The target is a DUF4174 domain-containing protein from Aureimonas.

Target sequence: MANPLAAVRWEQRVLLLFGREPAIQEQMGKLAIDENGLIERRLLVLSVDATVETFAGQPPAMLPSATDLRRQFGVDADSFYTAVLVGLDGGEKWRSTEITAPETIFAVIDAMPMRRAGSEPPRQP

Starting minibinder sequence: NPVLVSLADREKLERELKKRFPEAFAKNRELFEKAFESPEKFVAFFMGMMQSAKPPDKKGVMEVFGPIVDSSGNPKLQAAFSALF

Here is the predicted structure of the unmutated complex.
Amino acid sequence: MANPLAAVRWEQRVLLLFGREPAIQEQMGKLAIDENGLIERRLLVLSVDATVETFAGQPPAMLPSATDLRRQFGVDADSFYTAVLVGLDGGEKWRSTEITAPETIFAVIDAMPMRRAGSEPPRQP
Amino acid sequence: NPVLVSLADREKLERELKKRFPEAFAKNRELFEKAFESPEKFVAFFMGMMQSAKPPDKKGVMEVFGPIVDSSGNPKLQAAFSALF
Repeated sequence: MANPLAAVRWEQRVLLLFGREPAIQEQMGKLAIDENGLIERRLLVLSVDATVETFAGQPPAMLPSATDLRRQFGVDADSFYTAVLVGLDGGEKWRSTEITAPETIFAVIDAMPMRRAGSEPPRQP
Repeated sequence: NPVLVSLADREKLERELKKRFPEAFAKNRELFEKAFESPEKFVAFFMGMMQSAKPPDKKGVMEVFGPIVDSSGNPKLQAAFSALF
């Protein structure tokens, strides 16, 4: 399996929330406050513990396995919390082992030249 | 390694851009002529295309630019292109 996120490459950015349920729940609670901010940035948010689940965005028909995602992004199964931001090209852009304010994650996305240039299609063409 | 992108890939990129995005390519032809001198110049060409009046869409980026960068085998080009997204 070469790229577990191939199905969303060039369509959505991906925020992967690896770890234990309490930390994932805390992060998702913060993200839920600005649902429109997630939509505007085309952010697919996936929680990754024993299984992979979609919190926000447009999931592909088949979600990748937790094992494949951990292998691809180098995240240990026993990590309490690791967030990984994946760009439109499928490359890792940012990570943290700390619960992070959504504004910090959004700032990383907003600094991307493709985001700033307005070259992304409108959310609803 | 003096070659950023193989001659075959340069010709493929030119053909596809002229075919699919002729207005954007015509406006950025001078940048295209320099695009293979460095990763920075390639990215400048790409951004010029994306900022034109009729830019490549997502499928254009995925199908035309993506494979060229991937097949280049050049880590600096791949990193510079990746940083845009």

All structures and binding effects here are model predictions, and experiments might show something different.

## Mutant 1

Met50Ala shortens a binder side chain that lies against target Met114 and Ser119, while Phe81Ser replaces a ring that grazes target Trp10. Computed binding goes down, and the starting design stays. The mutant has no reliable placement on the target. Both mutations remove nonpolar bulk, which may weaken the interface or the binder's own packing.

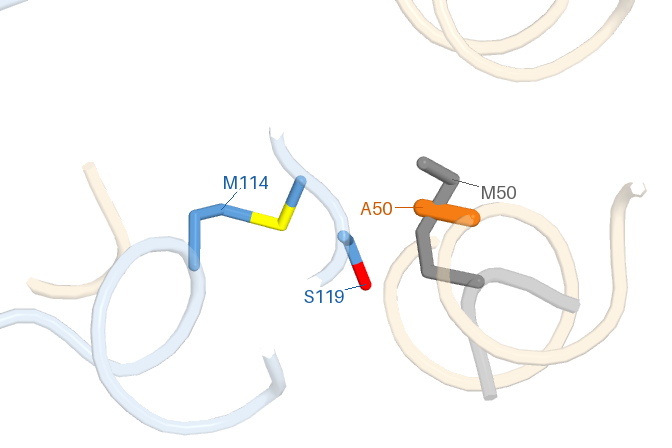
Met50Ala, overlaid on the earlier pose near target Met114 and Ser119, with the old side chain gray, the new one orange and target residues blue. Dashes in these pictures mark polar contacts in a single prediction; some don't hold up in repeat predictions, and the text doesn't count them.

## Mutant 2

Lys58Arg alters a residue that forms a salt bridge with target Glu11 and sits near the like-charged Arg42. Ala83Glu changes one that brushes target Lys93 and Pro113. The ranking is essentially unchanged, and neither mutation is kept. Arg58 adds packing on target Trp10 but loses the salt bridge, possibly an even trade, while Glu83 remains peripheral.

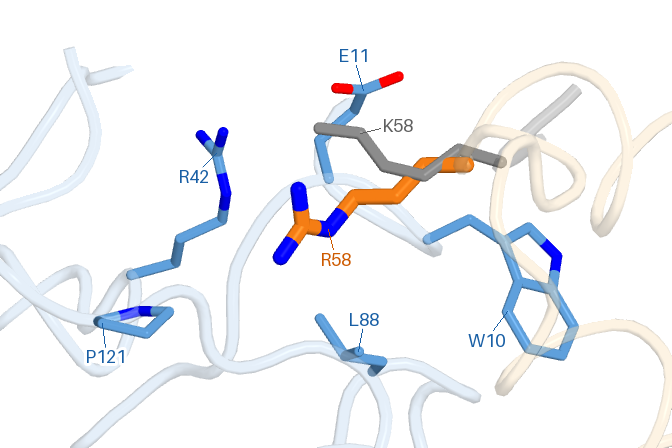
Lys58Arg with target Trp10, Glu11 and Arg42.

## Mutant 3

Met47Tyr and Leu84Tyr replace two residues resting on target Pro113; Leu84 also makes a backbone hydrogen bond to target Met114. The pair is predicted to destabilize the complex severely and is dropped. No dependable binding geometry emerges. The rigid rings may be unable to fit around the proline as the aliphatic chains do.

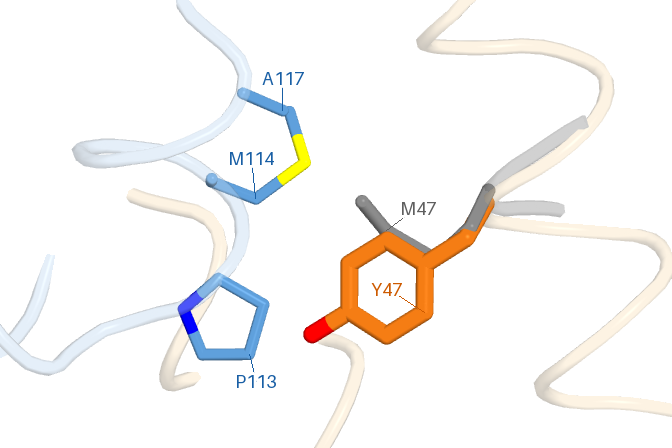
Met47Tyr, overlaid on the earlier pose near target Pro113 and Met114.

## Mutant 4

Leu84Tyr, at the Pro113 contact, now accompanies Phe85His. The binder's terminal Phe85 nestles against target Trp10, Leu88, Asp89 and Met114, and its backbone hydrogen-bonds to Arg13 and Leu88. Computed binding falls sharply. The docking is uncertain, but a smaller, more polar histidine plausibly suits this largely nonpolar site poorly. Tyr84 may share the blame.

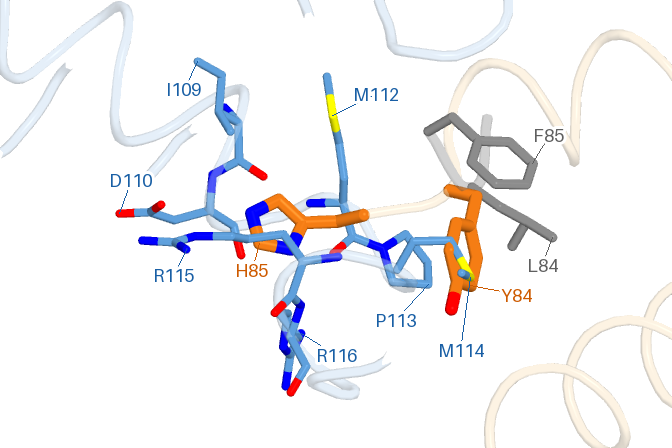
Phe85His and Leu84Tyr, overlaid on the earlier pose near target Pro113 and Met114.

## Mutant 5

Ser82Glu replaces a serine hydrogen-bonded to target Asp89 and Lys93, and Phe85Tyr adds a hydroxyl to the ring beside target Trp10 and Leu88. The mutant ranks far lower and yields no trustworthy pose. Glutamate could repel Asp89, and the tyrosine hydroxyl may lack room or a partner.

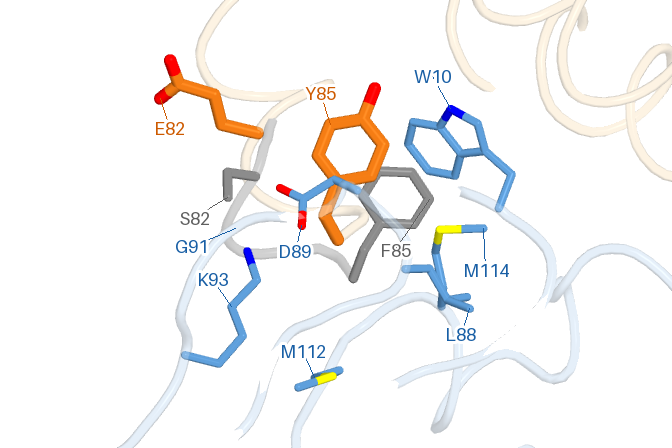
Phe85Tyr and Ser82Glu with target Trp10, Leu88, Asp89 and Lys93.

## Mutant 6

Phe46Tyr modifies a ring lying on target Met114, while Ser82Phe removes the hydroxyl facing target Asp89 and Lys93. Together they are predicted to diminish binding, so the starting design stands. Contacts cannot be assigned reliably. The mutations put a polar group at a nonpolar contact and a bulky ring at a polar one, and either could be costly.

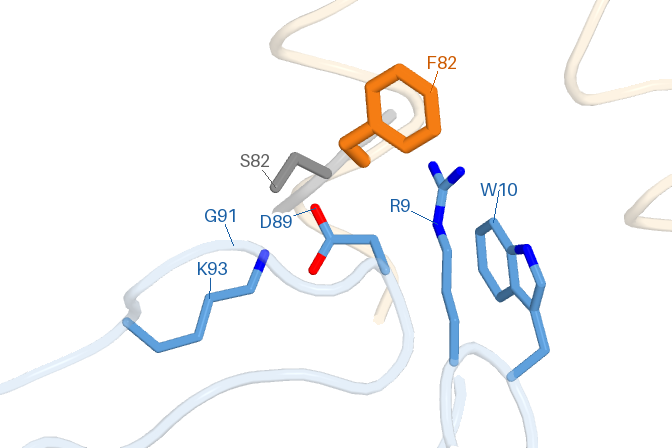
Ser82Phe with target Asp89 and Lys93.

## Mutant 7

Asp70Thr removes the charge that pairs with target Arg9, and Phe85Leu replaces the ring among target Trp10, Leu88 and Met114. Computed binding drops steeply, with no settled pose. Threonine cannot form the salt bridge, and leucine, although hydrophobic, probably fills less of the site than phenylalanine.

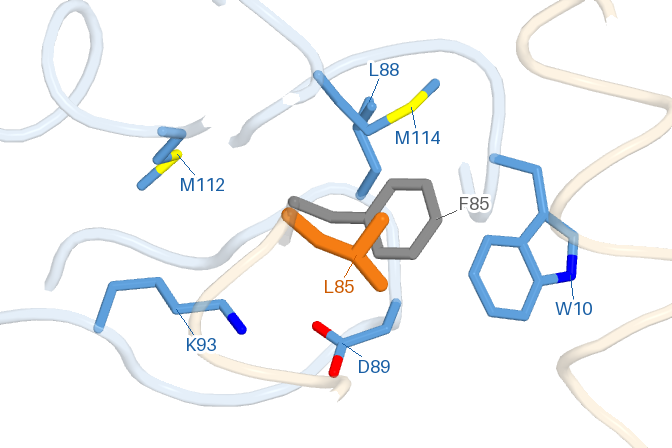
Phe85Leu with target Trp10, Leu88 and Met114.

## Mutant 8

Met50Tyr enlarges a residue touching target Met114 and Ser119, and Val61Trp enlarges one touching target Trp10. The mutant ranks about level with the starting design, which is retained. Tyr50 lies against target Met114 and Ala117. Trp61 makes no lasting contact, but binder Lys59 now reaches target Trp10 and Glu11, perhaps compensating.

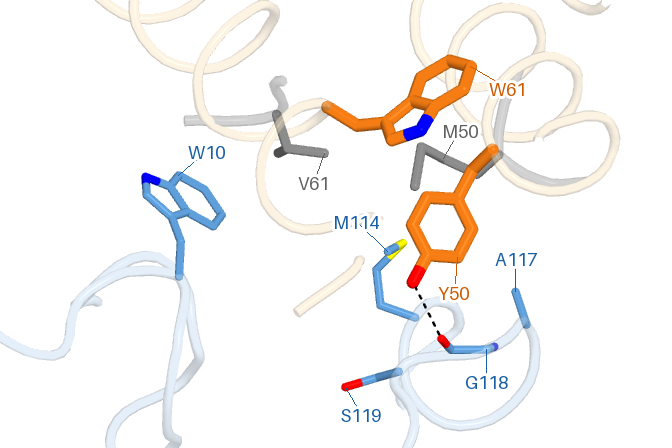
Met50Tyr and Val61Trp with target Trp10, Met114 and Ala117.

## Mutant 9

Ser82Val alters the hydrogen-bonding partner of target Asp89 and Lys93, and Leu84Met alters the side chain on target Pro113. Computed binding goes down, and the mutant's position is uncertain. Valine has no hydroxyl to offer, while flexible methionine may fit the proline less snugly than leucine.

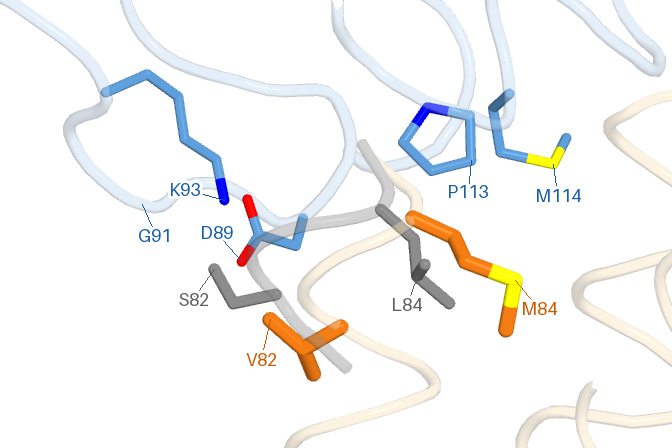
Leu84Met and Ser82Val with target Asp89, Lys93 and Pro113.

## Mutant 10

Phe46Tyr, at the contact with target Met114, is paired with Met62Leu, which replaces a side chain lying on target Trp10. This mutant ranks lower and is discarded. Without a credible pose, the cause is open: the added hydroxyl may be unwelcome, or branched leucine may follow the tryptophan face less well than methionine.

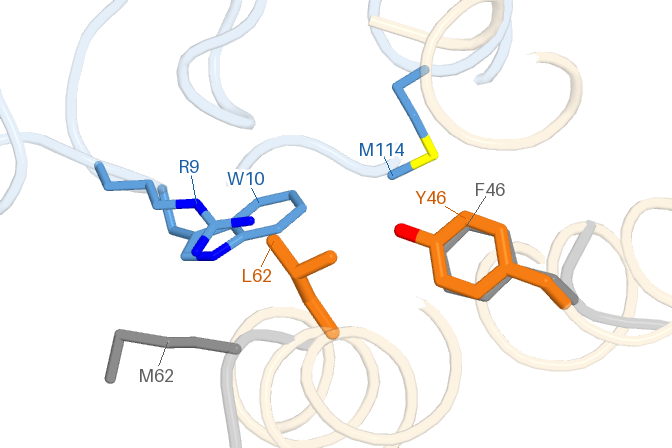
Met62Leu and Phe46Tyr, overlaid on the earlier pose near target Trp10 and Met114.

## Mutant 11

Phe25Ala and Lys41Gly trim residues in the binder's second and third helices, neither in regular contact with the target. The pair is predicted to stabilize the complex greatly and becomes the best design so far.

Neither new residue engages the target, but the interface shifts. Binder Lys59 forms a salt bridge with target Glu11, while Lys58 no longer sits near the like-charged target Arg42. Binder Met47 and Val61 lose their contacts with target Pro113 and Trp10, respectively. The helices may settle into a more favorable arrangement, although the two mutations' contributions cannot be separated.

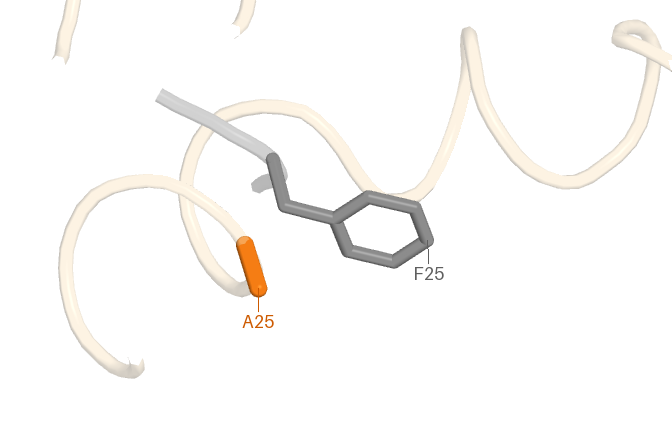
Phe25Ala, with no target residue near enough to draw.

## Mutant 12

On this new background, Lys19Glu reverses a charge and Glu23Asp shortens an acidic side chain, both away from the interface. Computed binding holds steady, and neither is carried forward. The new residues also stay clear of the target, which probably explains the indifference.

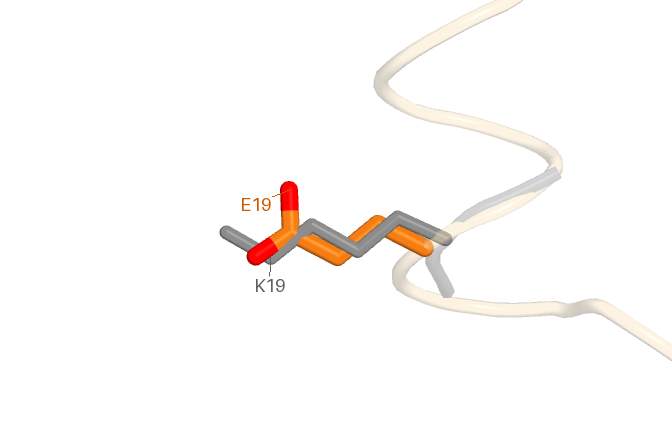
Lys19Glu, with no target residue within drawing range.

## Mutant 13

Phe46His and Leu84Met change the side chains covering target Met114 and Pro113, respectively. They are predicted to diminish binding substantially, and no convincing complex results. Histidine's polarity and methionine's different shape may loosen the packing on this nonpolar patch.

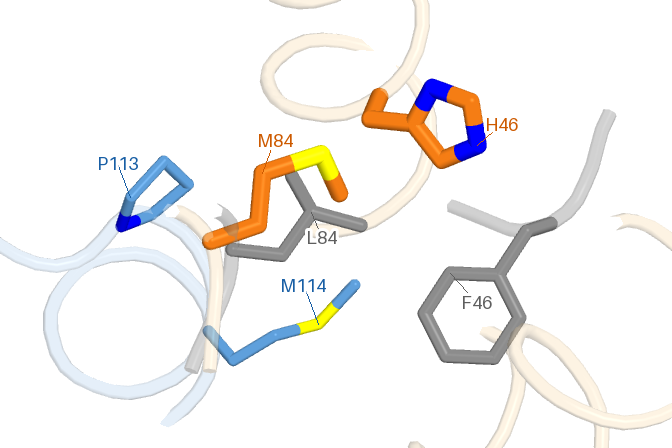
Leu84Met and Phe46His with target Pro113 and Met114.

## Mutant 14

Ala83Val enlarges a residue that only skims target Pro113, and Leu84Gln replaces the leucine resting on it. The mutant ranks far below the best design so far. Its placement is unreliable, but a polar amide against proline is the likelier cause, since position 83 tolerated glutamate earlier.

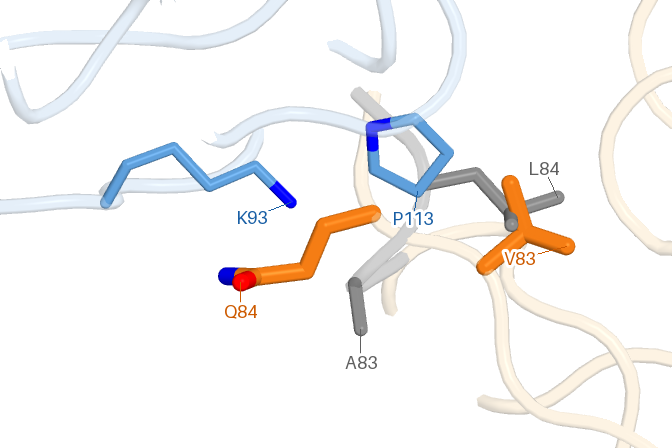
Leu84Gln and Ala83Val with target Lys93 and Pro113.

## Mutant 15

Lys58Glu and Glu63Arg reverse two charges in the binder's fourth helix. Lys58 now has no persistent target contact, and Glu63 only grazes target Trp10. Computed binding goes down markedly, leaving no well-defined pose. Such slight contacts do not explain the loss, though altered electrostatics near target Glu11 and Arg9 might contribute.

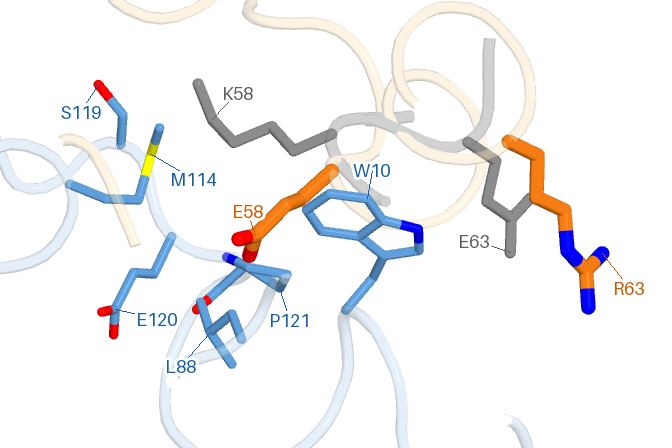
Lys58Glu and Glu63Arg, overlaid on the earlier pose near target Trp10, Glu120 and Pro121.

## Mutant 16

Lys58Tyr replaces the same unengaged lysine, and Leu84Ile reshapes the side chain on target Pro113. The combination is predicted to destabilize the complex strongly and is not kept. Tyr58 reaches target Pro121 and Pro122. Ile84 retains the backbone hydrogen bond but leans on target Met114 instead of Pro113. Leucine's particular shape may therefore matter, although Tyr58 could also be responsible.

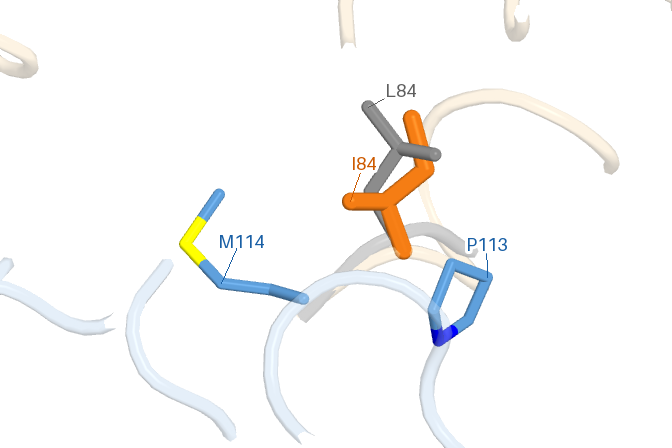
Leu84Ile with target Pro113 and Met114.

## Mutant 17

Pro56Glu and Pro75Ala replace prolines in the binder's fourth and fifth helices, neither with a stable target contact. Computed binding goes up, making this the best design so far. Glu56 brushes target Pro122, Ala75 stays off the interface, and binder Lys59 gains packing on target Pro121. These modest contacts may matter less than the added backbone freedom in the helices.

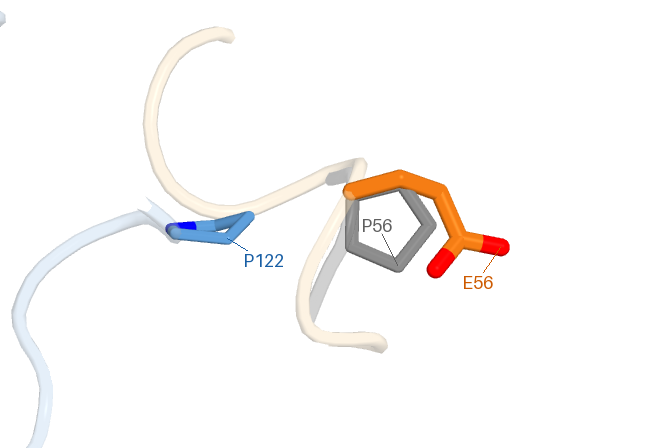
Pro56Glu with target Pro122.

## Mutant 18

Pro55Asp replaces a residue that now rests on target Pro122, and Ser71Asn changes one with no sustained target contact. The pair is predicted to boost binding and is kept. Neither new residue holds a contact, and binder Lys59 leaves target Pro121, so contacts do not account for the gain. Aspartate often stabilizes the beginning of a helix, which is one possible explanation.

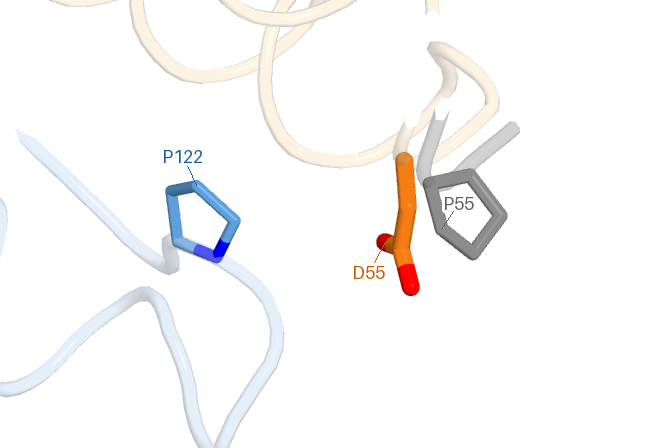
Pro55Asp with target Pro122.

## The final design

Mutant 18 is the best overall, ranking far higher than the starting design with a confidently predicted interface. It carries Phe25Ala, Lys41Gly, Pro55Asp, Pro56Glu, Ser71Asn and Pro75Ala.

Final sequence: NPVLVSLADREKLERELKKRFPEAAAKNRELFEKAFESPEGFVAFFMGMMQSAKDEDKKGVMEVFGPIVDNSGNAKLQAAFSALF

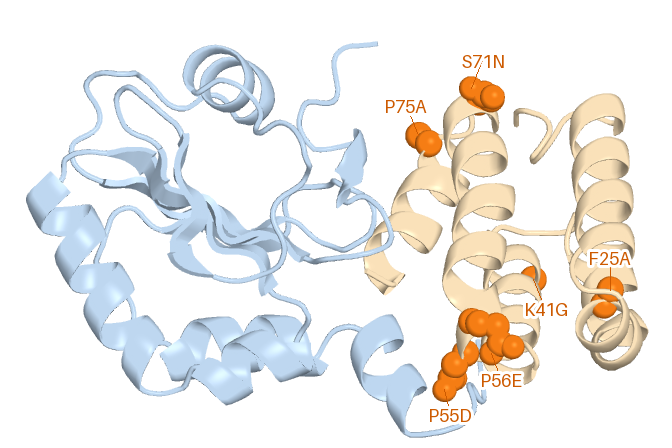
The final complex, with the target pale blue, the binder pale orange and side chains that differ from the start as orange spheres.

## What the target wants

The predictions favor close nonpolar packing around target Trp10, Leu88, Pro113 and Met114. Binder Phe85 sits among Trp10, Leu88, Asp89 and Met114, while Leu84 covers Pro113 and makes a backbone hydrogen bond to Met114. Binder Phe46 adds a nonpolar ring on Met114, and Met62 and Glu63 lie against Trp10. The favored polar partners are a small hydroxyl at binder position 82 for target Asp89 and Lys93, an acid at 70 for Arg9, and a lysine at 59 for Glu11.

The predictions argue against replacing binder Phe46, Ser82, Leu84 or Phe85, even conservatively, and against reversing the charges at 58 and 63 together. Every mutant altering those positions in these ways ranks lower, although the paired mutations prevent individual blame. The predicted gains come from preserving the central contacts while changing residues outside them, including several helix prolines.